An aspartate in a short loop between two helices is the most distinctive residue of this site on the target, a phage protein from Sphingobacteriaceae. Leucines flank it, and the helices on either side mix hydrophobic side chains with charged ones. The binder was an antibody Fv. Every structure and outcome here was computed, by predicting the complex and assessing its interface, and none was measured.

Target sequence: MQSISTFFKEEDDFFCCKVERETKEKRNHEIAKSLILELDLSDEQTARIAKVDVDFVKKIRAEMGNK

Starting Fv: VH: EVQLVESGGDLVKPGGSLKLSCAASGFTFSGGGMSWVRQTPDKRLEWVATIRSRDGNTYYPDSVKGRFTISRDNAKNTLYLQMSSLKSEDSAMYYCARNSGDLGTVLDYWGQGTLVTVSA VL: DIVMTQSPSSLTVTAGEKVTMSCTSSQSLLYKPVNINFLTWYQQKPGQPPKVLIYWASNRDSGVPDRFTGSGSGTDFTLTISSVQAEDLAVYYCQNSGSGTHTFGGGTKLELK

Co-folded model of the target and the binder:
């Protein structure tokens, strides 16, 4: 087992990177929603510009159509 | 090869109605938005309607809102423009155009147009 | 509705000269989250429907010669032709290709000699 100090540093680094990635993902998801609503871009171009999975874009559009 | 062919242009009296059609081929019609643009004799271009492909929302300028209705039949690959309460200022060449979808409402293919004349 | 204003309404120049025409929008066409200006320039030659020339204010469409340059941001845009050729005889239109009304400008007619 790694030392306690090493273990905490590795987990702190992992947690920091996870929070950073999740924050970027949330921002990218909001951009995707805005591109769909305001500009009616294709699923592929929306995903490319917003840096999200195209399946996420398709899900957003389906949810908007149900309103 | 993308093709857009308009039809239905005619001579009509003020207050009359007319329905334009646009037959589309060479691309996935249901995958993108479509627009109508008219060109008056003085060569001005005027956007008159857009229909989105996925949510079906329609958009119009104030000059035709309430008088014109854009619609599409994806099974027939056909775009329509229903015009009512026609005025002399509606006289123009009416173009069917495809929205790029990749670039915004960029009209990347246009038909040859169909002529509408509104005259007493 | 968004108003698009083009100037001048016409230009007469000699082949090889540089021309500049402007387009202004009553509202910003800049989509700030990704810094894209949704402004399109079209070229319409006599007897033809319009064709895309420049998209997103500054990107040349496929096959458009390097002499065509789009620039500007927000509400003020410019199309420049660095050395006018005979085949450039056309009317040039700008259009809001983003959110809001997809209004065209009044056009700039380019004539030679």
């Amino acid at each position: 087992m790694q030392s306690i100090s090493t273990f905490f540093k590795e987990e702190d680094d992992f947690f920091c990177c996870k929070v950073e990635r999740e924050t970027k993902e949330k921002r990218n998801h909001e951009i995707a929603k805005s591109l769909i609503l305001e500009l009616d871009l294709s699923d592929e171009q929306t995903a490319r510009i917003a840096k999200v999975d195209v399946d996420f874009v398709k899900k957003i559009r389906a949810e908007m159509g149900n309103k | 090869e993308v093709q857009l062919v308009e039809s239905g242009g005619d001579l009509v009296k003020p207050g009359g109605s007319l329905k334009l059609s646009c037959a589309a081929s060479g691309f996935t019609f249901s995958g993108g938005g479509m627009s109508w643009v008219r060109q008056t004799p003085d060569k001005r271009l005027e956007w008159v309607a857009t229909i989105r492909s996925r949510d079906g929302n329609t958009y119009y300028p104030d000059s035709v809102k309430g008088r014109f209705t854009i619609s599409r039949d994806n099974a027939k690959n056909t775009l329509y423009l229903q015009m009512s309460s026609l005025k002399s200022e509606d006289s123009a060449m009416y173009y069917c155009a495809r929205n790029s979808g990749d670039l915004g409402t960029v009209l990347d293919y246009w038909g040859q147009g169909t002529l509408v004349t509104v005259s007493a | 509705d968004i108003v698009m204003t083009q100037s001048p309404s016409s230009l007469t120049v000699t082949a090889g000269e540089k021309v500049t025409m402007s387009c202004t929008s009553s509202q910003s066409l800049l989509y700030k989250p990704v810094n894209i200006n949704f402004l399109t320039w079209y070229q319409q030659k006599p007897g033809q429907p319009p064709k895309v020339l420049i998209y997103w204010a500054s990107n040349r469409d496929s096959g458009v010669p390097d002499r065509f340059t789009g620039s500007g941001s927000g509400t003020d845009f410019t199309l420049t032709i660095s050395s006018v050729q005979a085949e450039d005889l056309a009317v040039y239109y700008c259009q809001n290709s983003g959110s809001g009304t997809h209004t065209f400008g009044g056009g700039t007619k380019l004539e030679l000699k």

Binder residues are marked HC (heavy chain) or LC (light chain) and numbered sequentially along each chain, not by an antibody scheme. Unmarked residues belong to the target.

At the start, HC R52 formed a salt bridge with that aspartate, D40, while HC R54 lay against the like-charged R61. In CDR-H3, HC G101 and HC D102 hydrogen-bonded to S42, and the backbone of HC D102 to Q45. The light chain covered hydrophobic ground: LC P33 on I31, LC Y31 on L35, LC F38 on L39, and LC V34 and LC W56 on I49. This design served as the current lead until a candidate beat it.

The first candidate combined HC R54Y/L103Y with LC V34Y/G98F, and computed binding went down. It had no reliable docked arrangement, so its contacts could not be read. All the swaps introduced aromatic rings, including at HC 103 and LC 98, which had only grazed L41 and L39. Crowding was a plausible cause, but no single swap could be blamed.

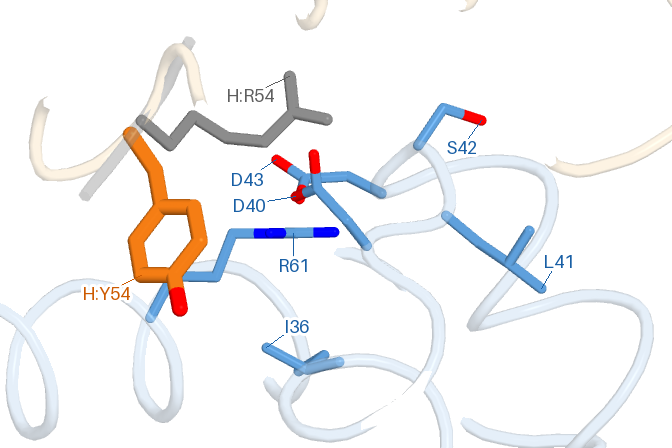
HC R54Y laid onto the earlier pose near D40, D43 and R61, with the old side chain gray, the new one orange and target residues blue. Throughout, dashed lines are the polar contacts of just the one model drawn; some don't hold up in repeat predictions, and the text doesn't count them.

HC L103D, tried alone, came out behind in the prediction. The CDR-H3 leucine had made only glancing contact with L41, yet with aspartate the complex could not be placed with confidence. A carboxylate is a poor neighbor for a leucine, and the loop may also have missed its hydrophobic side chain.

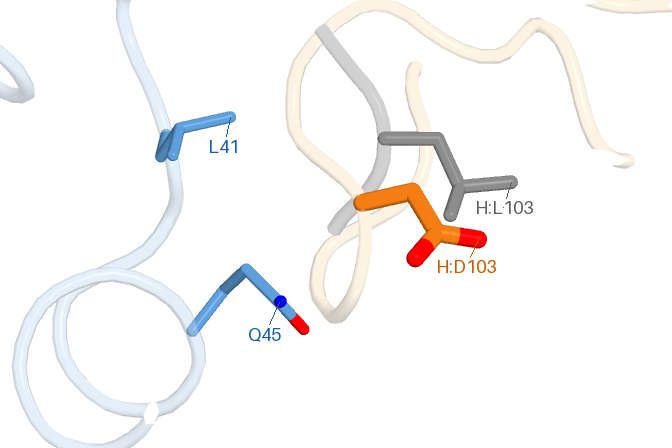
HC L103D beside target L41 and Q45.

With HC L103A, computed binding also fell, and again no dependable pose emerged. Alanine carries no charge, so charge could not account for both results. Both swaps removed hydrophobic bulk, suggesting that HC L103 supported the shape of CDR-H3 more than its slight contact with L41 implied.

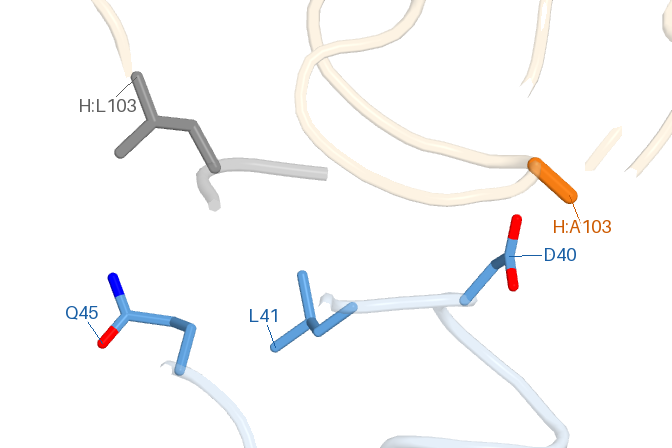
HC L103A laid onto the earlier pose near target D40, L41 and Q45.

Next came LC V34Y by itself, which fell behind the current lead in the prediction. The valine in CDR-L1 had rested on I49, whereas the tyrosine variant's placement was uncertain. A long, rigid ring probably fitted poorly where a compact side chain had sat. This swap was enough to do harm without the rest of the first candidate.

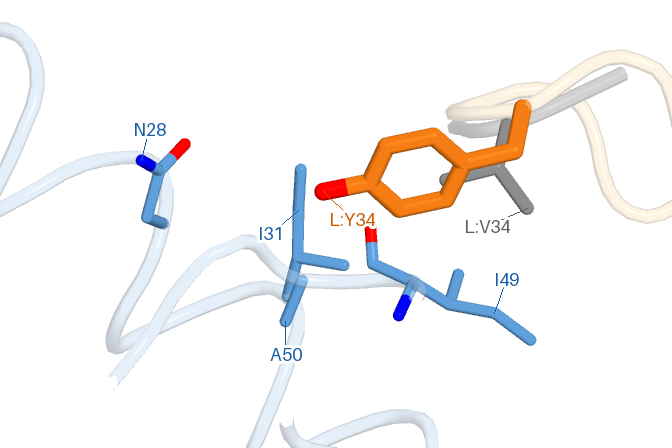
LC V34Y laid onto the earlier pose near target I31, I49 and A50.

HC G32N raised computed binding and became the current lead. Neither glycine nor asparagine at this CDR-H1 position touched the target consistently, although LC V34 now reached I31 as well as I49. The contacts did not really explain the gain; an indirect effect on loop shape was possible.

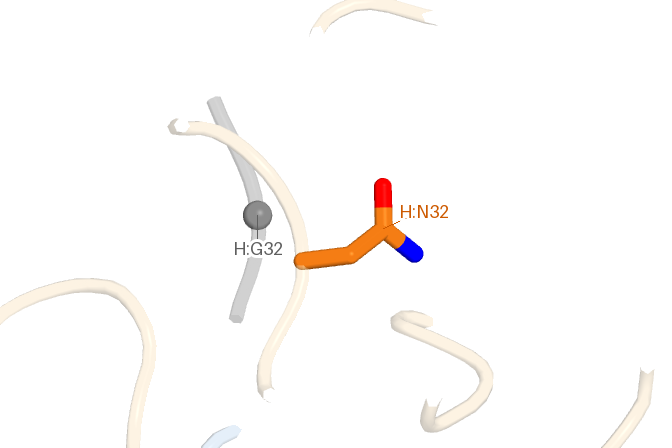
HC G32N, with no target residue close enough to be drawn.

The CDR-H2 pair HC R52F/D55F came out ahead in the prediction. HC R52 gave up its salt bridge with D40 and its hydrogen bonds to the I36 and L37 backbone, and the phenylalanine lay across E38, L39 and D40 instead. HC D55 had had no regular partner, but HC F55 settled against I36, L37, M64 and G65. D40 gained a hydrogen bond from the HC G33 backbone, and HC R54 shifted from R61 toward D40. Covering nonpolar surface while keeping a polar partner for D40 may have outweighed the lost salt bridge. The swaps were not tested separately, and both were carried forward.

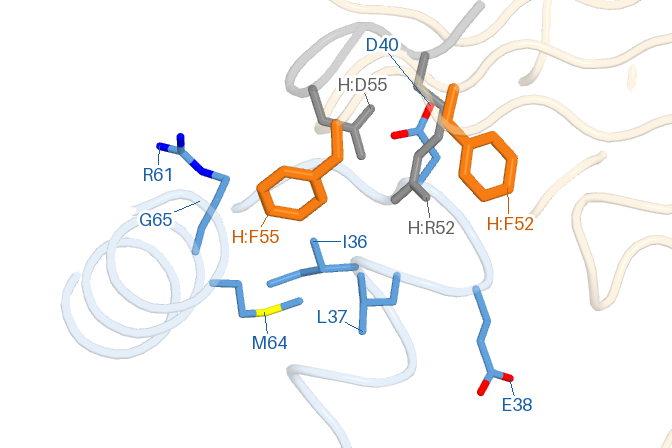
HC R52F/D55F near target I36, L37, E38, D40, R61, M64 and G65.

Computed binding dropped with HC D102L. The backbone hydrogen bond to Q45 survived, but the hydrogen bond to S42 and the packing against Q45 were lost. Leucine is close to aspartate in size but cannot accept a hydrogen bond with its side chain, which likely made it a poor match for this polar spot.

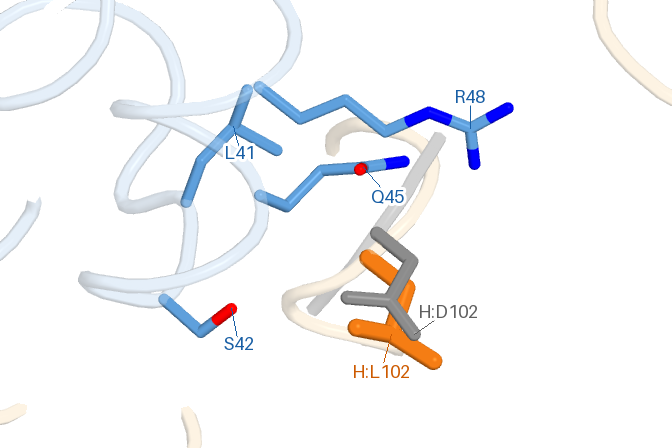
HC D102L beside target L41, S42, Q45 and R48.

HC G104I sent computed binding sharply down. The glycine had just brushed L39 and L41, and isoleucine left the model without a trustworthy pose. Those leucines might seem to invite a hydrophobic partner, but there may have been no room for one, or CDR-H3 may have needed a backbone bend that glycine makes easily.

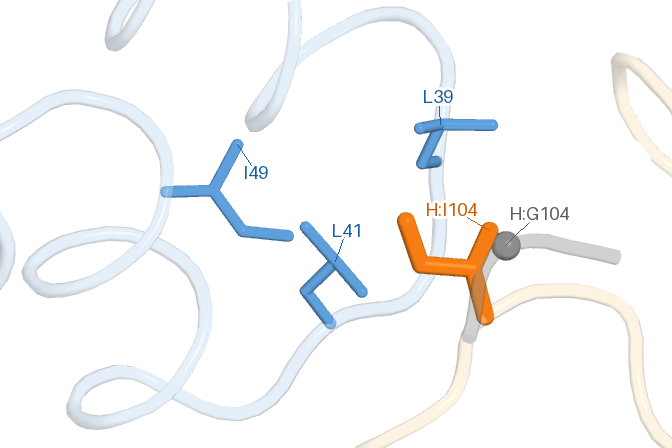
HC G104I near target L39, L41 and I49.

A candidate carrying HC F55W/G101Y/T105L and LC S99T came out about level in the prediction. HC W55 kept M64 and G65 but traded I36 and L37 for R61. HC Y101 retained the backbone bond with S42, leaned on that residue and hydrogen-bonded to E44, while HC L105 and LC T99 made firmer contact with L39 and E38, respectively. Against this, D40 lost its backbone hydrogen bonds from HC G33 and HC R54, and like charges drew together, HC R54 with R61 and HC D102 with E44. Gains and losses may have canceled, and the current lead stayed.

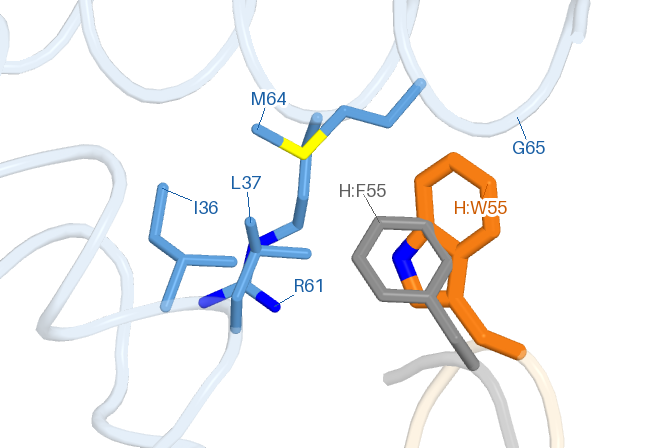
HC F55W near target I36, L37, R61, M64 and G65.

For HC G101R alone, computed binding went up. Arginine preserved glycine's backbone-to-backbone bond with S42, packed against that serine and formed a salt bridge with E44. HC R54 also picked up a salt bridge with D43, though it moved back beside R61. Positive charge seemed to suit this acidic start of the helix, and the candidate took over as the current lead.

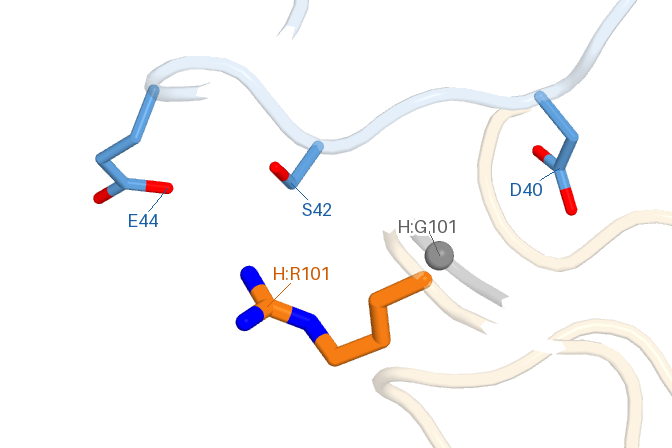
HC G101R near target D40, S42 and E44.

HC D102S/L103I/G104R with LC P33L finished far behind in the prediction, with no credible placement on the target. The set altered the aspartate bonded to S42, the CDR-H3 residues skimming L41, and the proline resting on I31. Other swaps at HC 102, 103 and 104 had each hurt alone, so that stretch was the likeliest source, though the individual effects were unresolved.

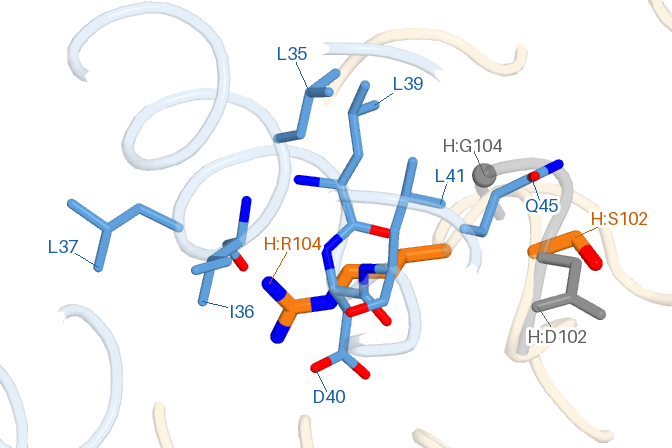
HC G104R/D102S laid onto the earlier pose near target L35, L39, L41 and Q45.

HC R54K left computed binding essentially unchanged. Arginine had made a salt bridge with D43 and a hydrogen bond to the L41 backbone. Lysine dropped these and formed a salt bridge with D40, while still lying against R61. One acidic partner apparently served as well as the other, and the current lead kept its arginine.

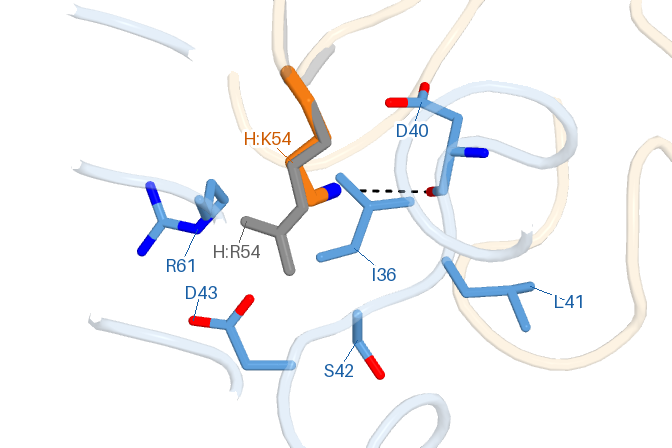
HC R54K near target D40, L41, D43 and R61.

When HC R54K/F55V was combined with LC V34K/G98R, computed binding fell steeply. This time HC K54 touched only R61, and HC V55 held M64 but lost L37 and G65. LC K34 stayed on I31 and I49 and hydrogen-bonded to the I49 backbone, but brought its charge close to K51. A new salt bridge from LC R98 to E38 did not rescue the set. Since HC R54K had been neutral alone, the smaller hydrophobic cover at HC 55 and the repulsion at LC 34 were reasonable suspects, neither proven.

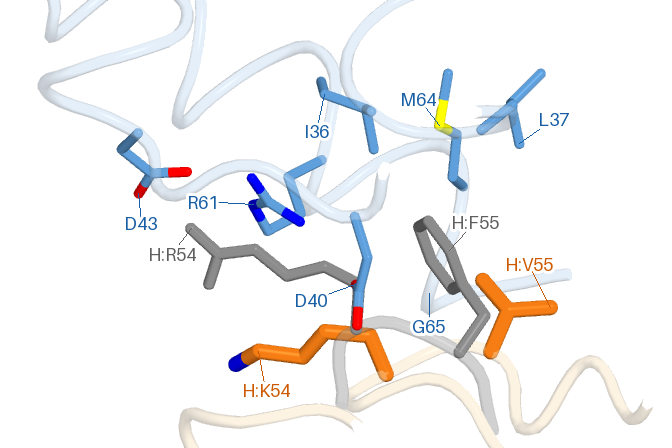
HC R54K/F55V near target L37, D40, R61, M64 and G65.

The prediction put HC F52V/S53P/G104S with LC S97A well behind, by a large margin, and gave no firm pose. HC F52 had covered E38 through D40, and HC S53 had hydrogen-bonded to D40 through both backbone and side chain. Proline has neither an amide hydrogen nor a hydroxyl to offer, and valine covers less than phenylalanine. The loss of HC G104 could equally have been responsible, and the part played by LC S97, which had only skimmed L39, was unknown.

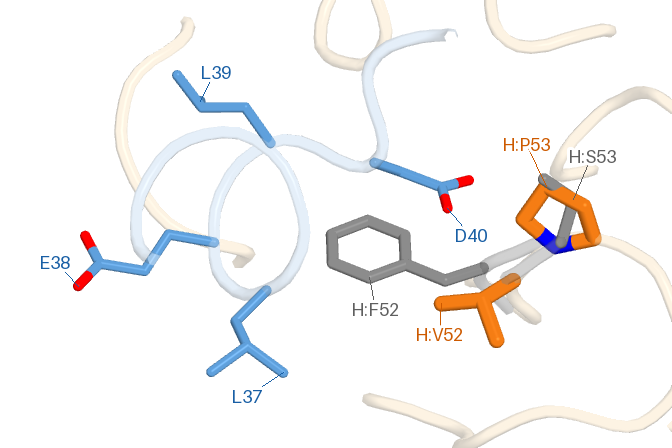
HC F52V/S53P laid onto the earlier pose near target L37, E38, L39 and D40.

LC Y31R/V34I/G100Y/H102I moved ahead in the prediction and became the current lead. LC R31 exchanged the tyrosine's hydrogen bond to S34 and packing on L35 for a salt bridge with E38. In CDR-L3, where glycine had made no lasting contact, LC Y100 lay against E38 and bonded to it backbone to backbone. LC I34 kept I31 and I49, and LC I102, like the histidine before it, had no steady partner. HC T105 also closed onto L39, while HC R54 stopped packing on D40. Fuller engagement of E38 was a plausible reason for the gain, but no swap was isolated.

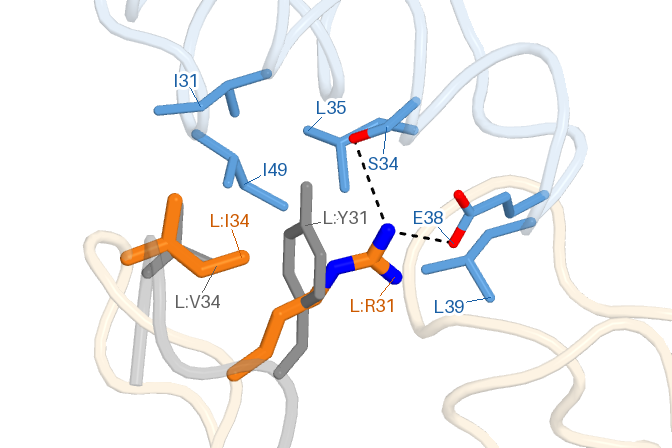
LC Y31R/V34I near target I31, S34, L35, E38 and I49.

LC P33D made no real difference to computed binding and was not kept. Proline had touched R27 and I31; aspartate touched only I31 and did not pair with the arginine. HC F55 regained I36, while the salt bridge from LC R31 to E38 disappeared, a hint that this bridge was not decisive by itself.

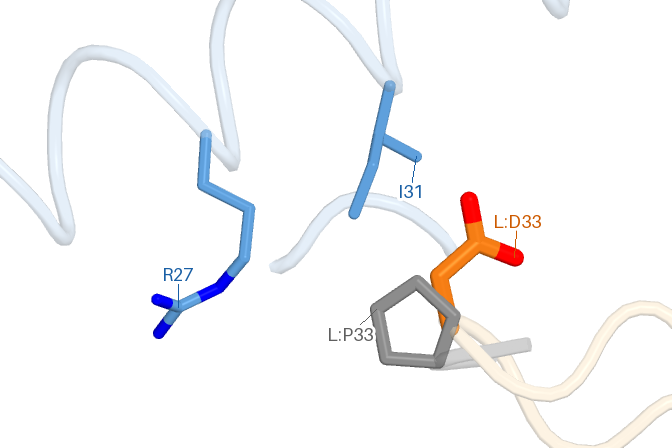
LC P33D beside target R27 and I31.

The best design overall therefore carried HC G32N/R52F/D55F/G101R and LC Y31R/V34I/G100Y/H102I. It came out far ahead of the start in the prediction, although confidence in its modelled interface was only moderate.

Final Fv: VH: EVQLVESGGDLVKPGGSLKLSCAASGFTFSGNGMSWVRQTPDKRLEWVATIFSRFGNTYYPDSVKGRFTISRDNAKNTLYLQMSSLKSEDSAMYYCARNSRDLGTVLDYWGQGTLVTVSA VL: DIVMTQSPSSLTVTAGEKVTMSCTSSQSLLRKPININFLTWYQQKPGQPPKVLIYWASNRDSGVPDRFTGSGSGTDFTLTISSVQAEDLAVYYCQNSGSYTITFGGGTKLELK

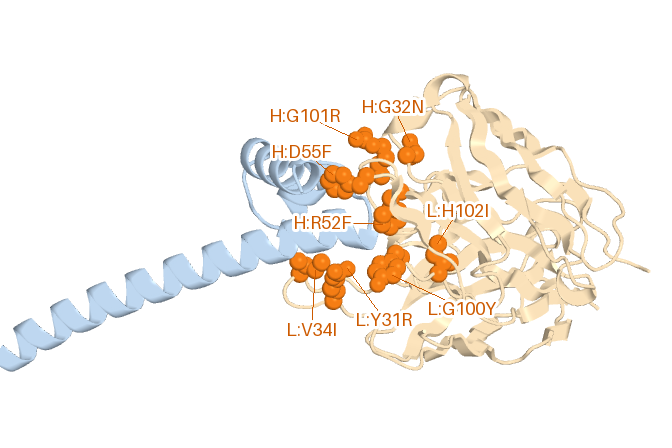
The whole final complex, with the target pale blue, the binder pale orange and side chains that differ from the start as orange spheres.

The predictions favored a binder that gripped the stretch from E38 to S42 and covered the hydrophobic surface on either side. D40 was best served by hydrogen bonds from HC G33 and HC S53, with an aromatic HC F52 alongside and another aromatic at HC 55 over M64 and G65. Near S42 and Q45, the preference was for aspartate at HC 102 and arginine at HC 101, although the latter's salt bridge with E44 did not persist in the final model. HC 54 accepted either arginine or lysine. On the light chain, the favored set met E38 with LC R31 and LC Y100, placed a branched aliphatic residue at LC 34 on I31 and I49, and kept LC F38 on L39 and LC W56 on I49.

The predictions argued against tyrosine at LC 34, leucine at HC 102, a small or acidic residue at HC 103, and replacing the glycine at HC 104. Less certainly, they discouraged proline at HC 53, smaller side chains at HC 52 and HC 55, and positive charge near K51. HC L103 and HC G104 hardly touched the target, yet the predictions favored leaving both as they were.